# Antibody variants against a methyltransferase DNA-binding domain protein

A loop lysine, flanked by a proline and an arginine, stands out in this site, where it meets both chains of the starting antibody Fv. The target is a methylated-DNA-[protein]-cysteine S-methyltransferase DNA binding domain-containing protein from Pezizomycotina.

Target sequence: MPRTDEAEWWFNAVYEAVREIPPGCVTSYGHIALLLGYPKRPRQVGVCLKHLPAEEGEDFFHSGNVPWQRVVNSKGMVSHRGPGSAERQAEALRAEGVEVQSDSMGEFYVDVARYGWFPDRLPSEVLEEDAEEEEEV

Starting antibody: VH: QVQLVQSGAEVKKPGASVKVSCKAFGYLDIEDTFHWVRQAPGQGLEWVGWIVFNYDVLRYAQKFQGRVTMTRDTSISTAYMELSRLRSDDTAVYYCARADDDEDELDVSWGQGTMVTVSS VL: DIQMTQSPSSVSASVGDRVTIACQASQYIDDALNWYQQRPGKAPQLLIYAADKLASGVPSRFSGSGSGTDFTLTINSLQPEDFATYYCQQDESEEDTFGGGTKLEIK

Structure prediction before any mutation:
């Protein structure tokens, strides 16, 4: 289904923001939305990650270059984006050295106090600001 | 489950200000938003604004721009709404609501409401 | 800003009836529509979010449908506790606009 220009912008913005999450860290859907200036869009961030293409296609952003595993809910719980997705996300996080625990109900969670990444601005925005200051001098 | 307890009813004169508090009991997620919604007697719900509890990010309804201020104190899990230059048509029950929106679920908890009466 | 129009403004029905309430947005909001129930003298409670998803603890006789601009709340087999006022609310834009409400009364 073709996306509108606004929807395409949003998908790309989300994927770019997710790529800025450091290895070994996690953040939340809501925080990505907040960093992009749309704090009421956590579900729309989730839609983007649910529809992230597999690496084998022609898409610029895909599961091989967007660290989708680094996004959990604000409680540190791993979301169910489709059959088996929570288990795959837990495995991907563990491969980065992030501890992923399970409870008696089989849900997976991450200690966000230990692994959480919640900056006020995206690192790329800080770097752009610094570059602009150097050009002015 | 989060429970919200609001400050008590207020009677104010036109031109005064009122500040309503909303204290949360239970766990608040880092991205939770607090909403203020009012309801005049016999009328529908009217959105006043929202604030992201842990960040200085907020929006007010256009109708209230310049008269409403939303703040919060994270150390005591309390959100505030202050409405200035009160008029008789500001008489309403003011609700706070906490929205916890994760990727798959939305959970909304409401305070009991605070009646604000503006009369001369 | 996005205007939300509910219809009807009120409806009379009997226990066991099927009731349908409509909500229309002035512009496309995708599935960013919530339904609230407010019983007399009580705070509102969430029924439906994202147009068709049932909130926790809400009986399955409630259902939502629609996307874009036209949305519907359906109550199957009306129960005595369902007599209340129902509001739709959009959360697509920066301002969370409510519909005018639909009062469901016992016949």
């Amino acid at each position: 289904m073709p996306r509108t220009d606004e929807a395409e912008w949003w998908f790309n913005a989300v994927y770019e923001a997710v790529r800025e999450i450091p290895p070994g860290c996690v953040t939340s859907y809501g925080h990505i939305a907040l960093l992009l200036g749309y704090p009421k869009r956590p579900r729309q961030v989730g839609v983007c990650l649910k529809h992230l293409p597999a690496e084998e296609g022609e898409d610029f952003f895909h599961s091989g270059n967007v660290p989708w595993q680094r996004v959990v809910n604000s409680k540190g719980m791993v979301s169910h984006r489709g059959p088996g997705s929570a288990e795959r996300q837990a495995e991907a996080l563990r491969a980065e050295g992030v501890e992923v625990q399970s409870d008696s109900m089989g849900e997976f969670y991450v200690d966000v106090a230990r692994y959480g990444w919640f900056p006020d601005r995206l690192p790329s925005e800080v770097l752009e600001e610094d570059a602009e200051e150097e050009e002015e001098v | 489950q989060v429970q919200l307890v609001q400050s008590g009813a207020e009677v104010k004169k036109p031109g005064a200000s009122v500040k309503v508090s909303c204290k949360a009991f239970g766990y608040l997620d880092i991205e939770d938003t607090f909403h203020w919604v009012r309801q005049a007697p016999g009328q529908g719900l009217e959105w006043v604004g929202w604030i992201v509890f842990n960040y200085d990010v907020l929006r007010y309804a256009q109708k209230f721009q310049g008269r409403v201020t939303m703040t919060r104190d994270t150390s005591i899990s309390t959100a505030y709404m202050e409405l200035s230059r009160l008029r008789s048509d500001d008489t309403a029950v003011y609700y706070c609501a906490r929205a916890d929106d994760d990727e798959d679920e939305l959970d909304v908890s409401w305070g009991q409401g605070t009646m604000v009466t503006v009369s001369s | 800003d996005i205007q939300m129009t509910q219809s009807p403004s009120s409806v009379s029905a009997s226990v066991g009836d099927r009731v349908t309430i409509a909500c229309q947005a002035s512009q496309y909001i995708d599935d960013a529509l919530n339904w609230y129930q407010q019983r007399p003298g009580k705070a509102p409670q969430l029924l439906i979010y994202a147009a068709d998803k049932l909130a926790s603890g809400v009986p399955s006789r409630f259902s939502g449908s629609g996307s874009g601009t036209d949305f519907t709340l359906t109550i199957n087999s009306l129960q005595p506790e369902d007599f209340a006022t129902y509001y739709c609310q959009q959360d697509e834009s920066e301002e969370d606009t409510f519909g005018g409400g639909t009062k469901l009364e016992i016949k």

That lysine is target K40. Antibody residues are marked VH or VL and numbered sequentially along each chain; unmarked residues belong to the target. All structures and outcomes here are computed predictions about the interface, not measurements.

1. VH E31 hydrogen-bonds to target S28 and rests against G30 and S74. What happens to predicted binding with E to V at VH position 31? It probably deteriorates, so the starting design stays. The variant cannot be placed reliably on the target, which leaves the cause uncertain.

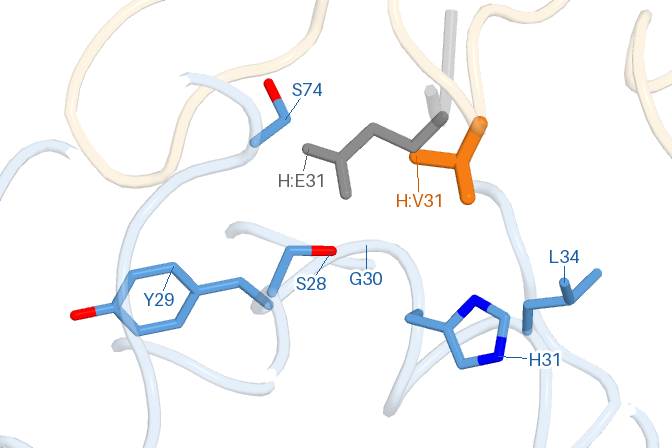
E to V at VH position 31, with the old side chain gray, the new one orange, and target residues including S28, G30 and S74 blue. These views use one predicted model apiece and draw its polar contacts as dashes; only those that persist from model to model count as bonds in the text.

2. VH D101 lies against target P42. Would D to Y at position 101 be expected to raise or lower binding? Raise it, most likely, and this variant becomes the best design so far. Tyrosine keeps P42 and adds K40, although VH D102 leaves N73. The ring plausibly suits the proline and the lysine's hydrocarbon stem.

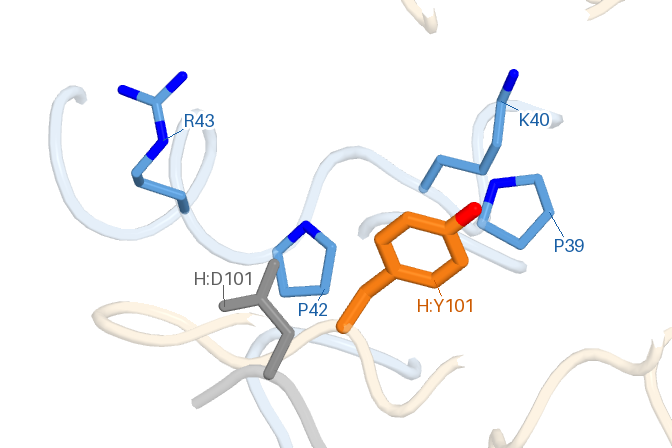
D to Y at VH position 101, beside target K40 and P42.

3. With that tyrosine in place, VH E31 bonds to target S28 and touches G30. How is binding affected by E to V at position 31? Negatively, the prediction says, so glutamate stays. Valine touches G30 and L34, which in this background apparently does not repay the lost hydrogen bond.

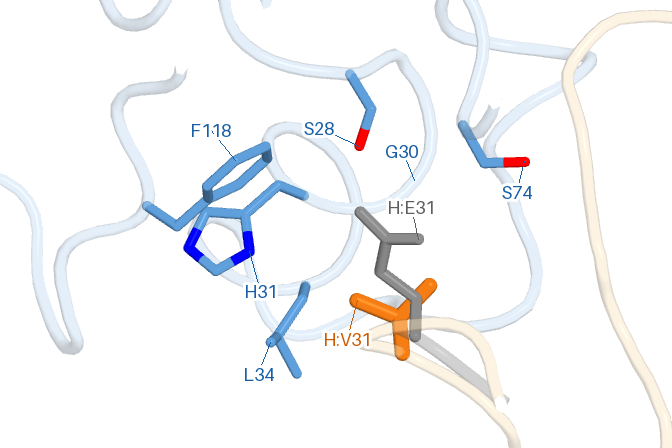
E to V at VH position 31, near target S28, G30 and L34.

4. VH Y101 sits against target K40 and P42. What happens to modelled binding with Y to W at position 101? It probably deteriorates sharply, and tyrosine is kept. No dependable bound arrangement emerges, so it is only a guess that the double ring is too bulky.

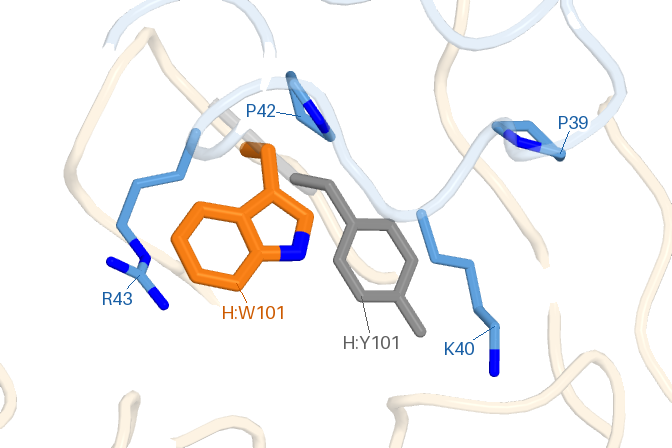
Y to W at VH position 101, beside target K40 and P42.

5. VH D100 now only grazes target K75. Would D to H at position 100 be expected to raise or lower binding? Raise it, most likely, so histidine is carried forward. It hydrogen-bonds to S74, while VH D29 loses its own bond there. VH D102 also regains N73 and bonds to the S74 backbone, suggesting a better polar fit along this loop.

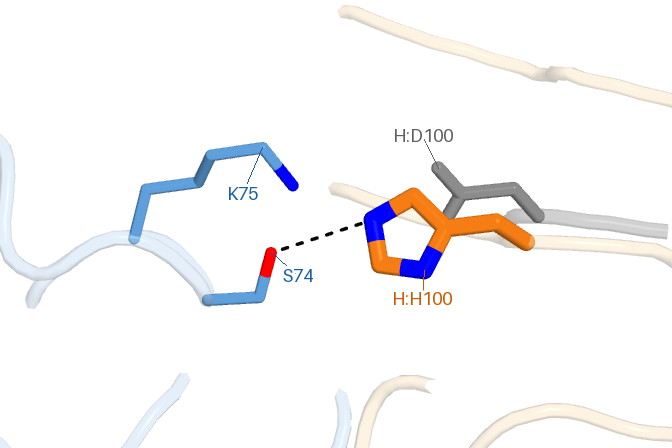
D to H at VH position 100, with target S74 and K75.

6. VL E94 makes glancing contact with target K40. How is binding affected by E to W at position 94? Hardly at all, as modelled, and the substitution is dropped. Tryptophan also just brushes K40, so this position seems peripheral. A new salt bridge from VL D91 and a backbone hydrogen bond from VL E95, both to K40, bring no evident net gain.

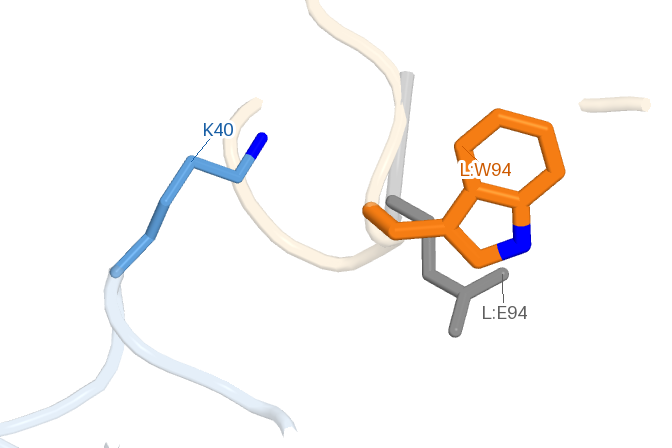
E to W at VL position 94, near target K40.

7. In the design carrying VH H100, VH E31 still bonds to target S28 and touches G30. What happens to predicted binding with E to V at position 31? It probably improves, and valine is adopted. It meets G30 and L34 just as in variant 3, so these contacts do not explain the reversal. The backgrounds differ only at VH position 100, suggesting that histidine there makes the trade of a hydrogen bond for nonpolar contact worthwhile.

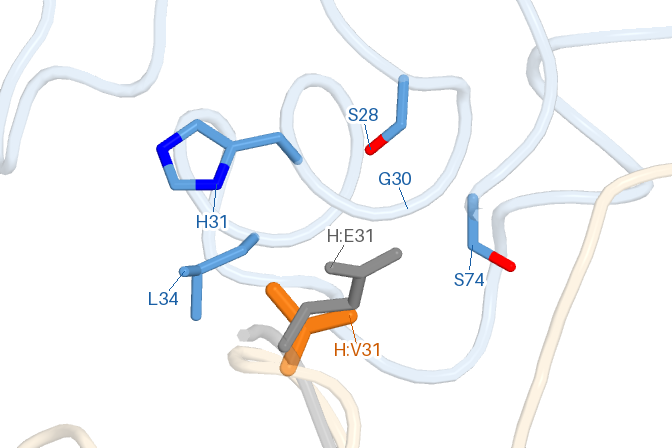
E to V at VH position 31, among target S28, G30, H31 and L34.

8. VH D29 scarcely reaches target S74. Relative to the best design so far, would D to F at position 29 be predicted to raise or lower binding? Raise it, most likely, and phenylalanine is kept. Its ring lies against S74 and K75, presumably covering loop surface that the short aspartate leaves exposed.

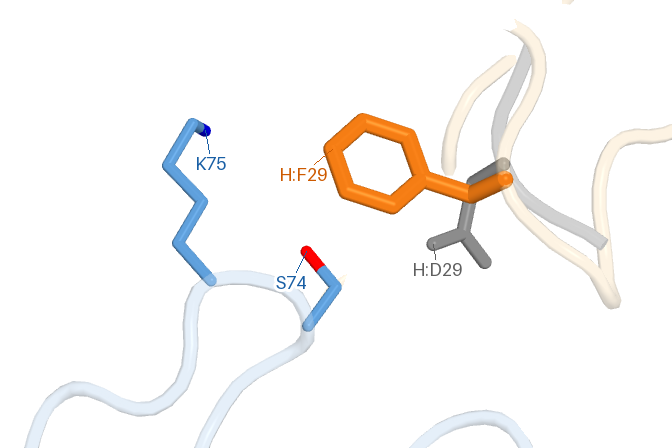
D to F at VH position 29, with target S74 and K75.

9. VH V52 nestles against target L34 and P39. How is binding affected by V to I at position 52? Negatively, by prediction, so valine remains. Isoleucine touches the same residues, but VH V31 loses G30 and VH W50 loses K40. The extra carbon may nudge these neighbours off the target.

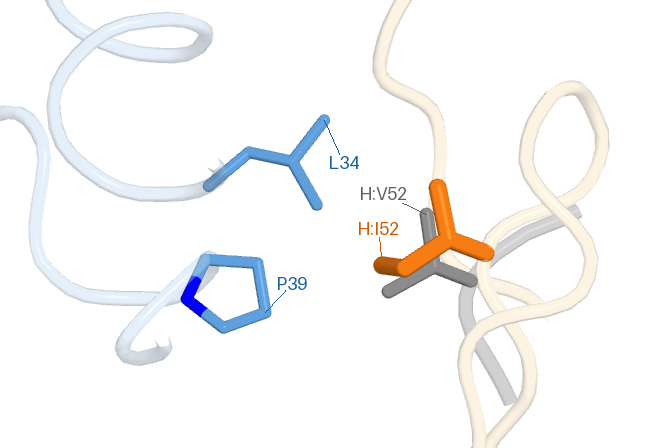
V to I at VH position 52, beside target L34 and P39.

10. VL E92 holds target R41 through a salt bridge and a backbone hydrogen bond. What happens to computed binding with E to Y at position 92? It probably stays level, and the variant is set aside. Tyrosine keeps only the backbone bond, which suggests that the salt bridge is dispensable.

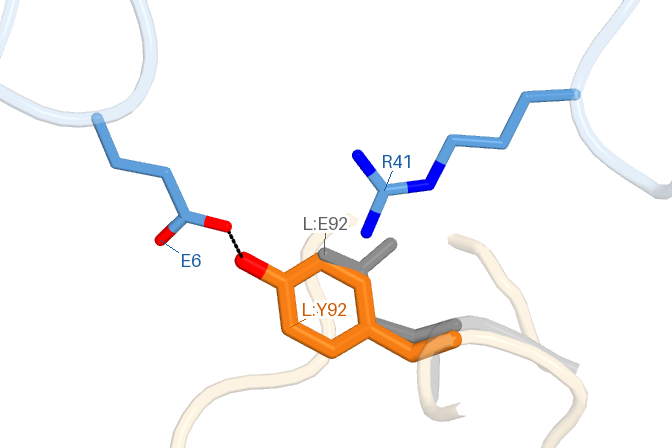
E to Y at VL position 92, with target E6 and R41.

11. VH D102 touches target N73 and hydrogen-bonds to S74, including its backbone. Would D to R at position 102 be expected to raise or lower binding? Lower it greatly, most likely, so aspartate stays. Arginine gives up those contacts and puts a positive charge near K75. The salt bridge from VH E105 to K75 also goes, as does the contact of VH W50 with K40. Repulsion and lost hydrogen bonds plausibly compound each other.

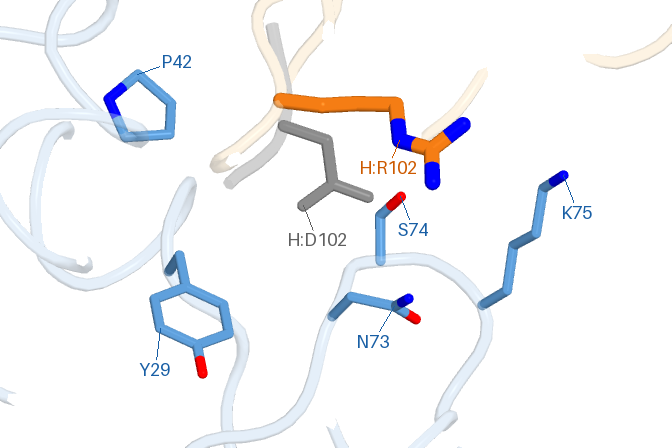
D to R at VH position 102, near target N73, S74 and K75.

12. VL A50 rests on target R43. How is binding affected by A to Y at position 50? Little change is predicted, and alanine is retained. Tyrosine also rests on R43, VH D104 gains a salt bridge to that arginine, and VH V57 reaches P39. However, positive VL K53 comes near R43, VL E92 loses its bonds to R41, and VH V31 leaves G30. The gains and losses may cancel.

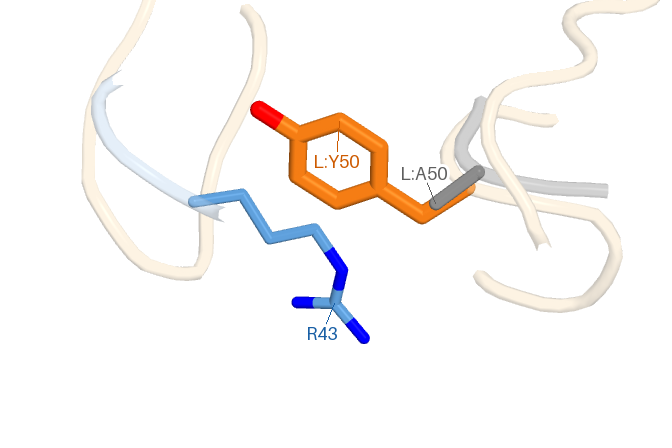
A to Y at VL position 50, beside target R43.

13. VH F29 covers target S74 and K75. What happens to predicted binding with F to S at position 29? It probably deteriorates severely, so phenylalanine stays. Serine makes no lasting contact with the target and seems too short to reach the loop.

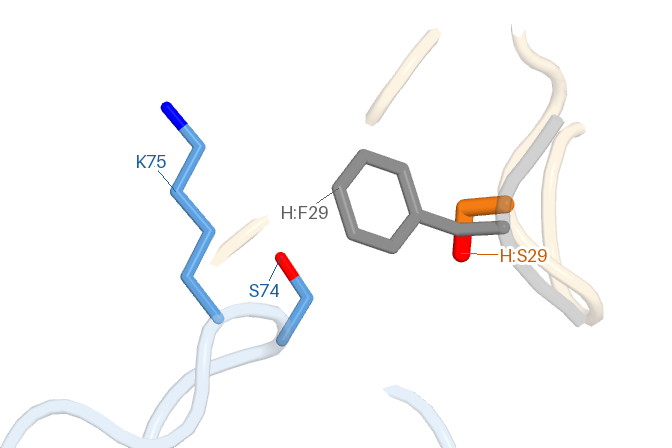
F to S at VH position 29, with target S74 and K75.

14. VH I30 touches target F118, VH Y55 lies against H31, L34 and D120, and VL E95 grazes K40. Would I to V at VH position 30, Y to L at VH position 55 and E to K at VL position 95 together be expected to raise or lower binding? Lower it greatly, most likely, and none is kept. VH V30 loses F118 and only brushes H31, VH L55 keeps L34 and D120 but loses H31, and VL K95 finds no stable partner. VH T33 gains P39, while VH F29 leaves K75. The smaller VH side chains may loosen the fit, but no single substitution can be blamed.

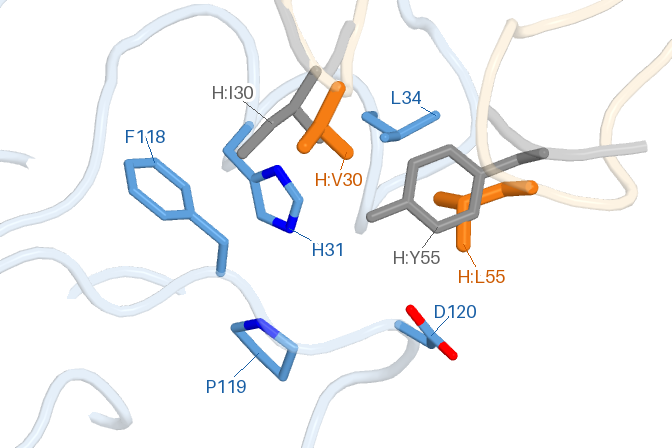
Y to L at VH position 55 and I to V at VH position 30, near target H31, L34, F118 and D120.

15. VH Y101 leans on target K40 and P42. How is binding affected by Y to N at position 101? Negatively, as computed, so tyrosine remains. Asparagine keeps P42 and hydrogen-bonds to the K40 backbone, which apparently cannot replace the ring's broad contact.

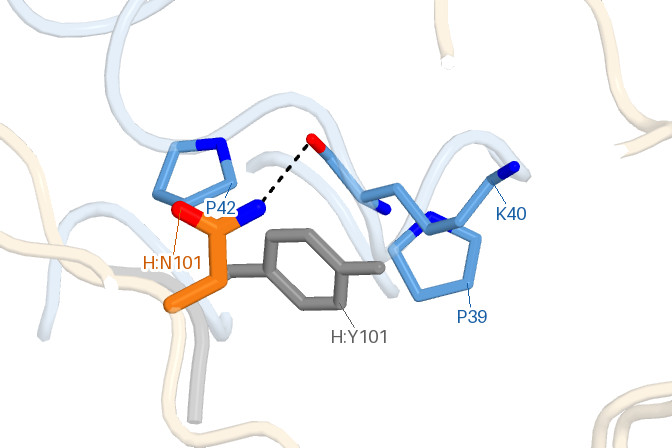
Y to N at VH position 101, with target P39, K40 and P42.

16. VH F29 covers target S74 and K75, VH V57 skims L34, and VL E92 has its salt bridge and backbone bond to R41. What happens to modelled binding with F to R at VH position 29, V to Y at VH position 57 and E to R at VL position 92? It probably stays level, and the best design so far is unchanged. VH R29 lies against K75 and VL R92 keeps the backbone bond to R41, each beside a like charge. VH Y57 settles on L34, while VH V31 loses G30. Added packing may offset repulsion, though the effects cannot be separated.

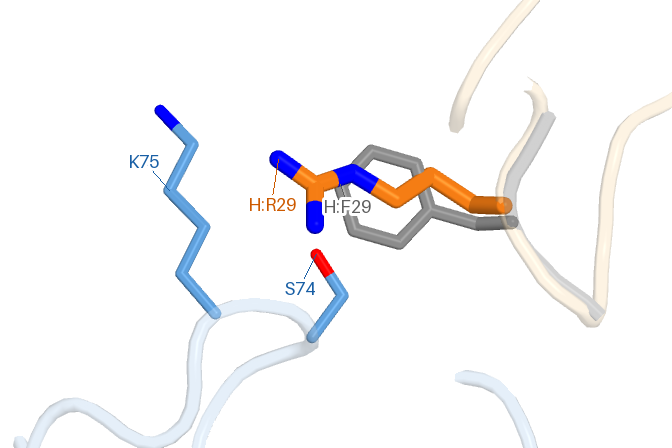
F to R at VH position 29, beside target S74 and K75.

17. VH I30 touches target F118, VH E103 touches Y29 and hydrogen-bonds to S79, and VL E92 pairs with R41. Would I to L at VH position 30, E to Y at VH position 103 and E to Y at VL position 92 together be predicted to raise or lower binding? Raise it, most likely, and all three are adopted. VH L30 keeps F118, VL Y92 keeps only the backbone bond to R41, and VH Y103 trades the hydrogen bond for contact across Y29, R43, G46, S79 and R81. That wider coverage is a plausible contributor, but only the VL substitution has been tried alone, so the credit belongs to the set.

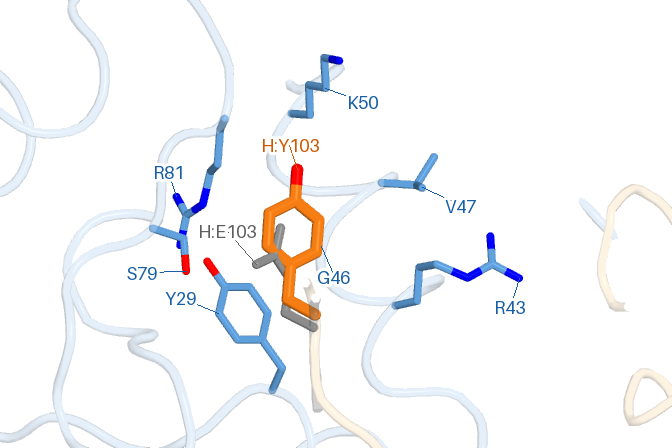
E to Y at VH position 103, among target Y29, R43, G46, S79 and R81.

Variant 17 is the best overall, with a confidently modelled interface and far better predicted binding than the start.

Its sequence: VH: QVQLVQSGAEVKKPGASVKVSCKAFGYLFLVDTFHWVRQAPGQGLEWVGWIVFNYDVLRYAQKFQGRVTMTRDTSISTAYMELSRLRSDDTAVYYCARAHYDYDELDVSWGQGTMVTVSS VL: DIQMTQSPSSVSASVGDRVTIACQASQYIDDALNWYQQRPGKAPQLLIYAADKLASGVPSRFSGSGSGTDFTLTINSLQPEDFATYYCQQDYSEEDTFGGGTKLEIK

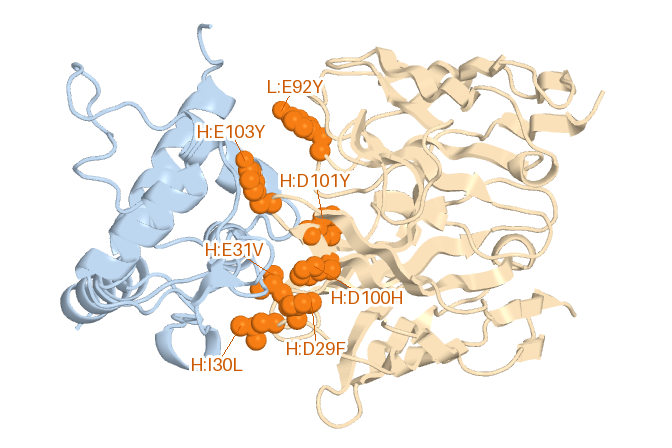
The whole final complex, with the target pale blue, the antibody pale orange, and side chains that differ from the start as orange spheres.

The predictions favor aromatic rings against this positively charged site, more than simply matching it with acids. Phenylalanine at VH position 29 covers target S74 and K75, and tyrosine at VH position 101 covers K40 and P42. Tyrosine at VH position 103 spreads from target Y29 to R81, though its support comes from a combined variant.

Around target S74 and K75 they also favor polar partners: VH H100 and VH D102 for hydrogen bonds, with VH E105 supplying a salt bridge. Target G30, L34 and P39 suit compact nonpolar side chains, namely valine at VH position 52 and, only once VH H100 is present, at VH position 31. The favored design also keeps VH L30 on F118, VH Y55 on H31 and L34, and VH W50, VL S93 and VL D96 around K40. VL positions 50, 92 and 94 tolerate the aromatic replacements tried, without clear benefit.

The predictions argue against arginine at VH position 102, serine at VH position 29, extra bulk at VH position 52, and either tryptophan or a small polar residue at VH position 101. They also disfavor shrinking VH positions 30 and 55 while placing lysine at VL position 95.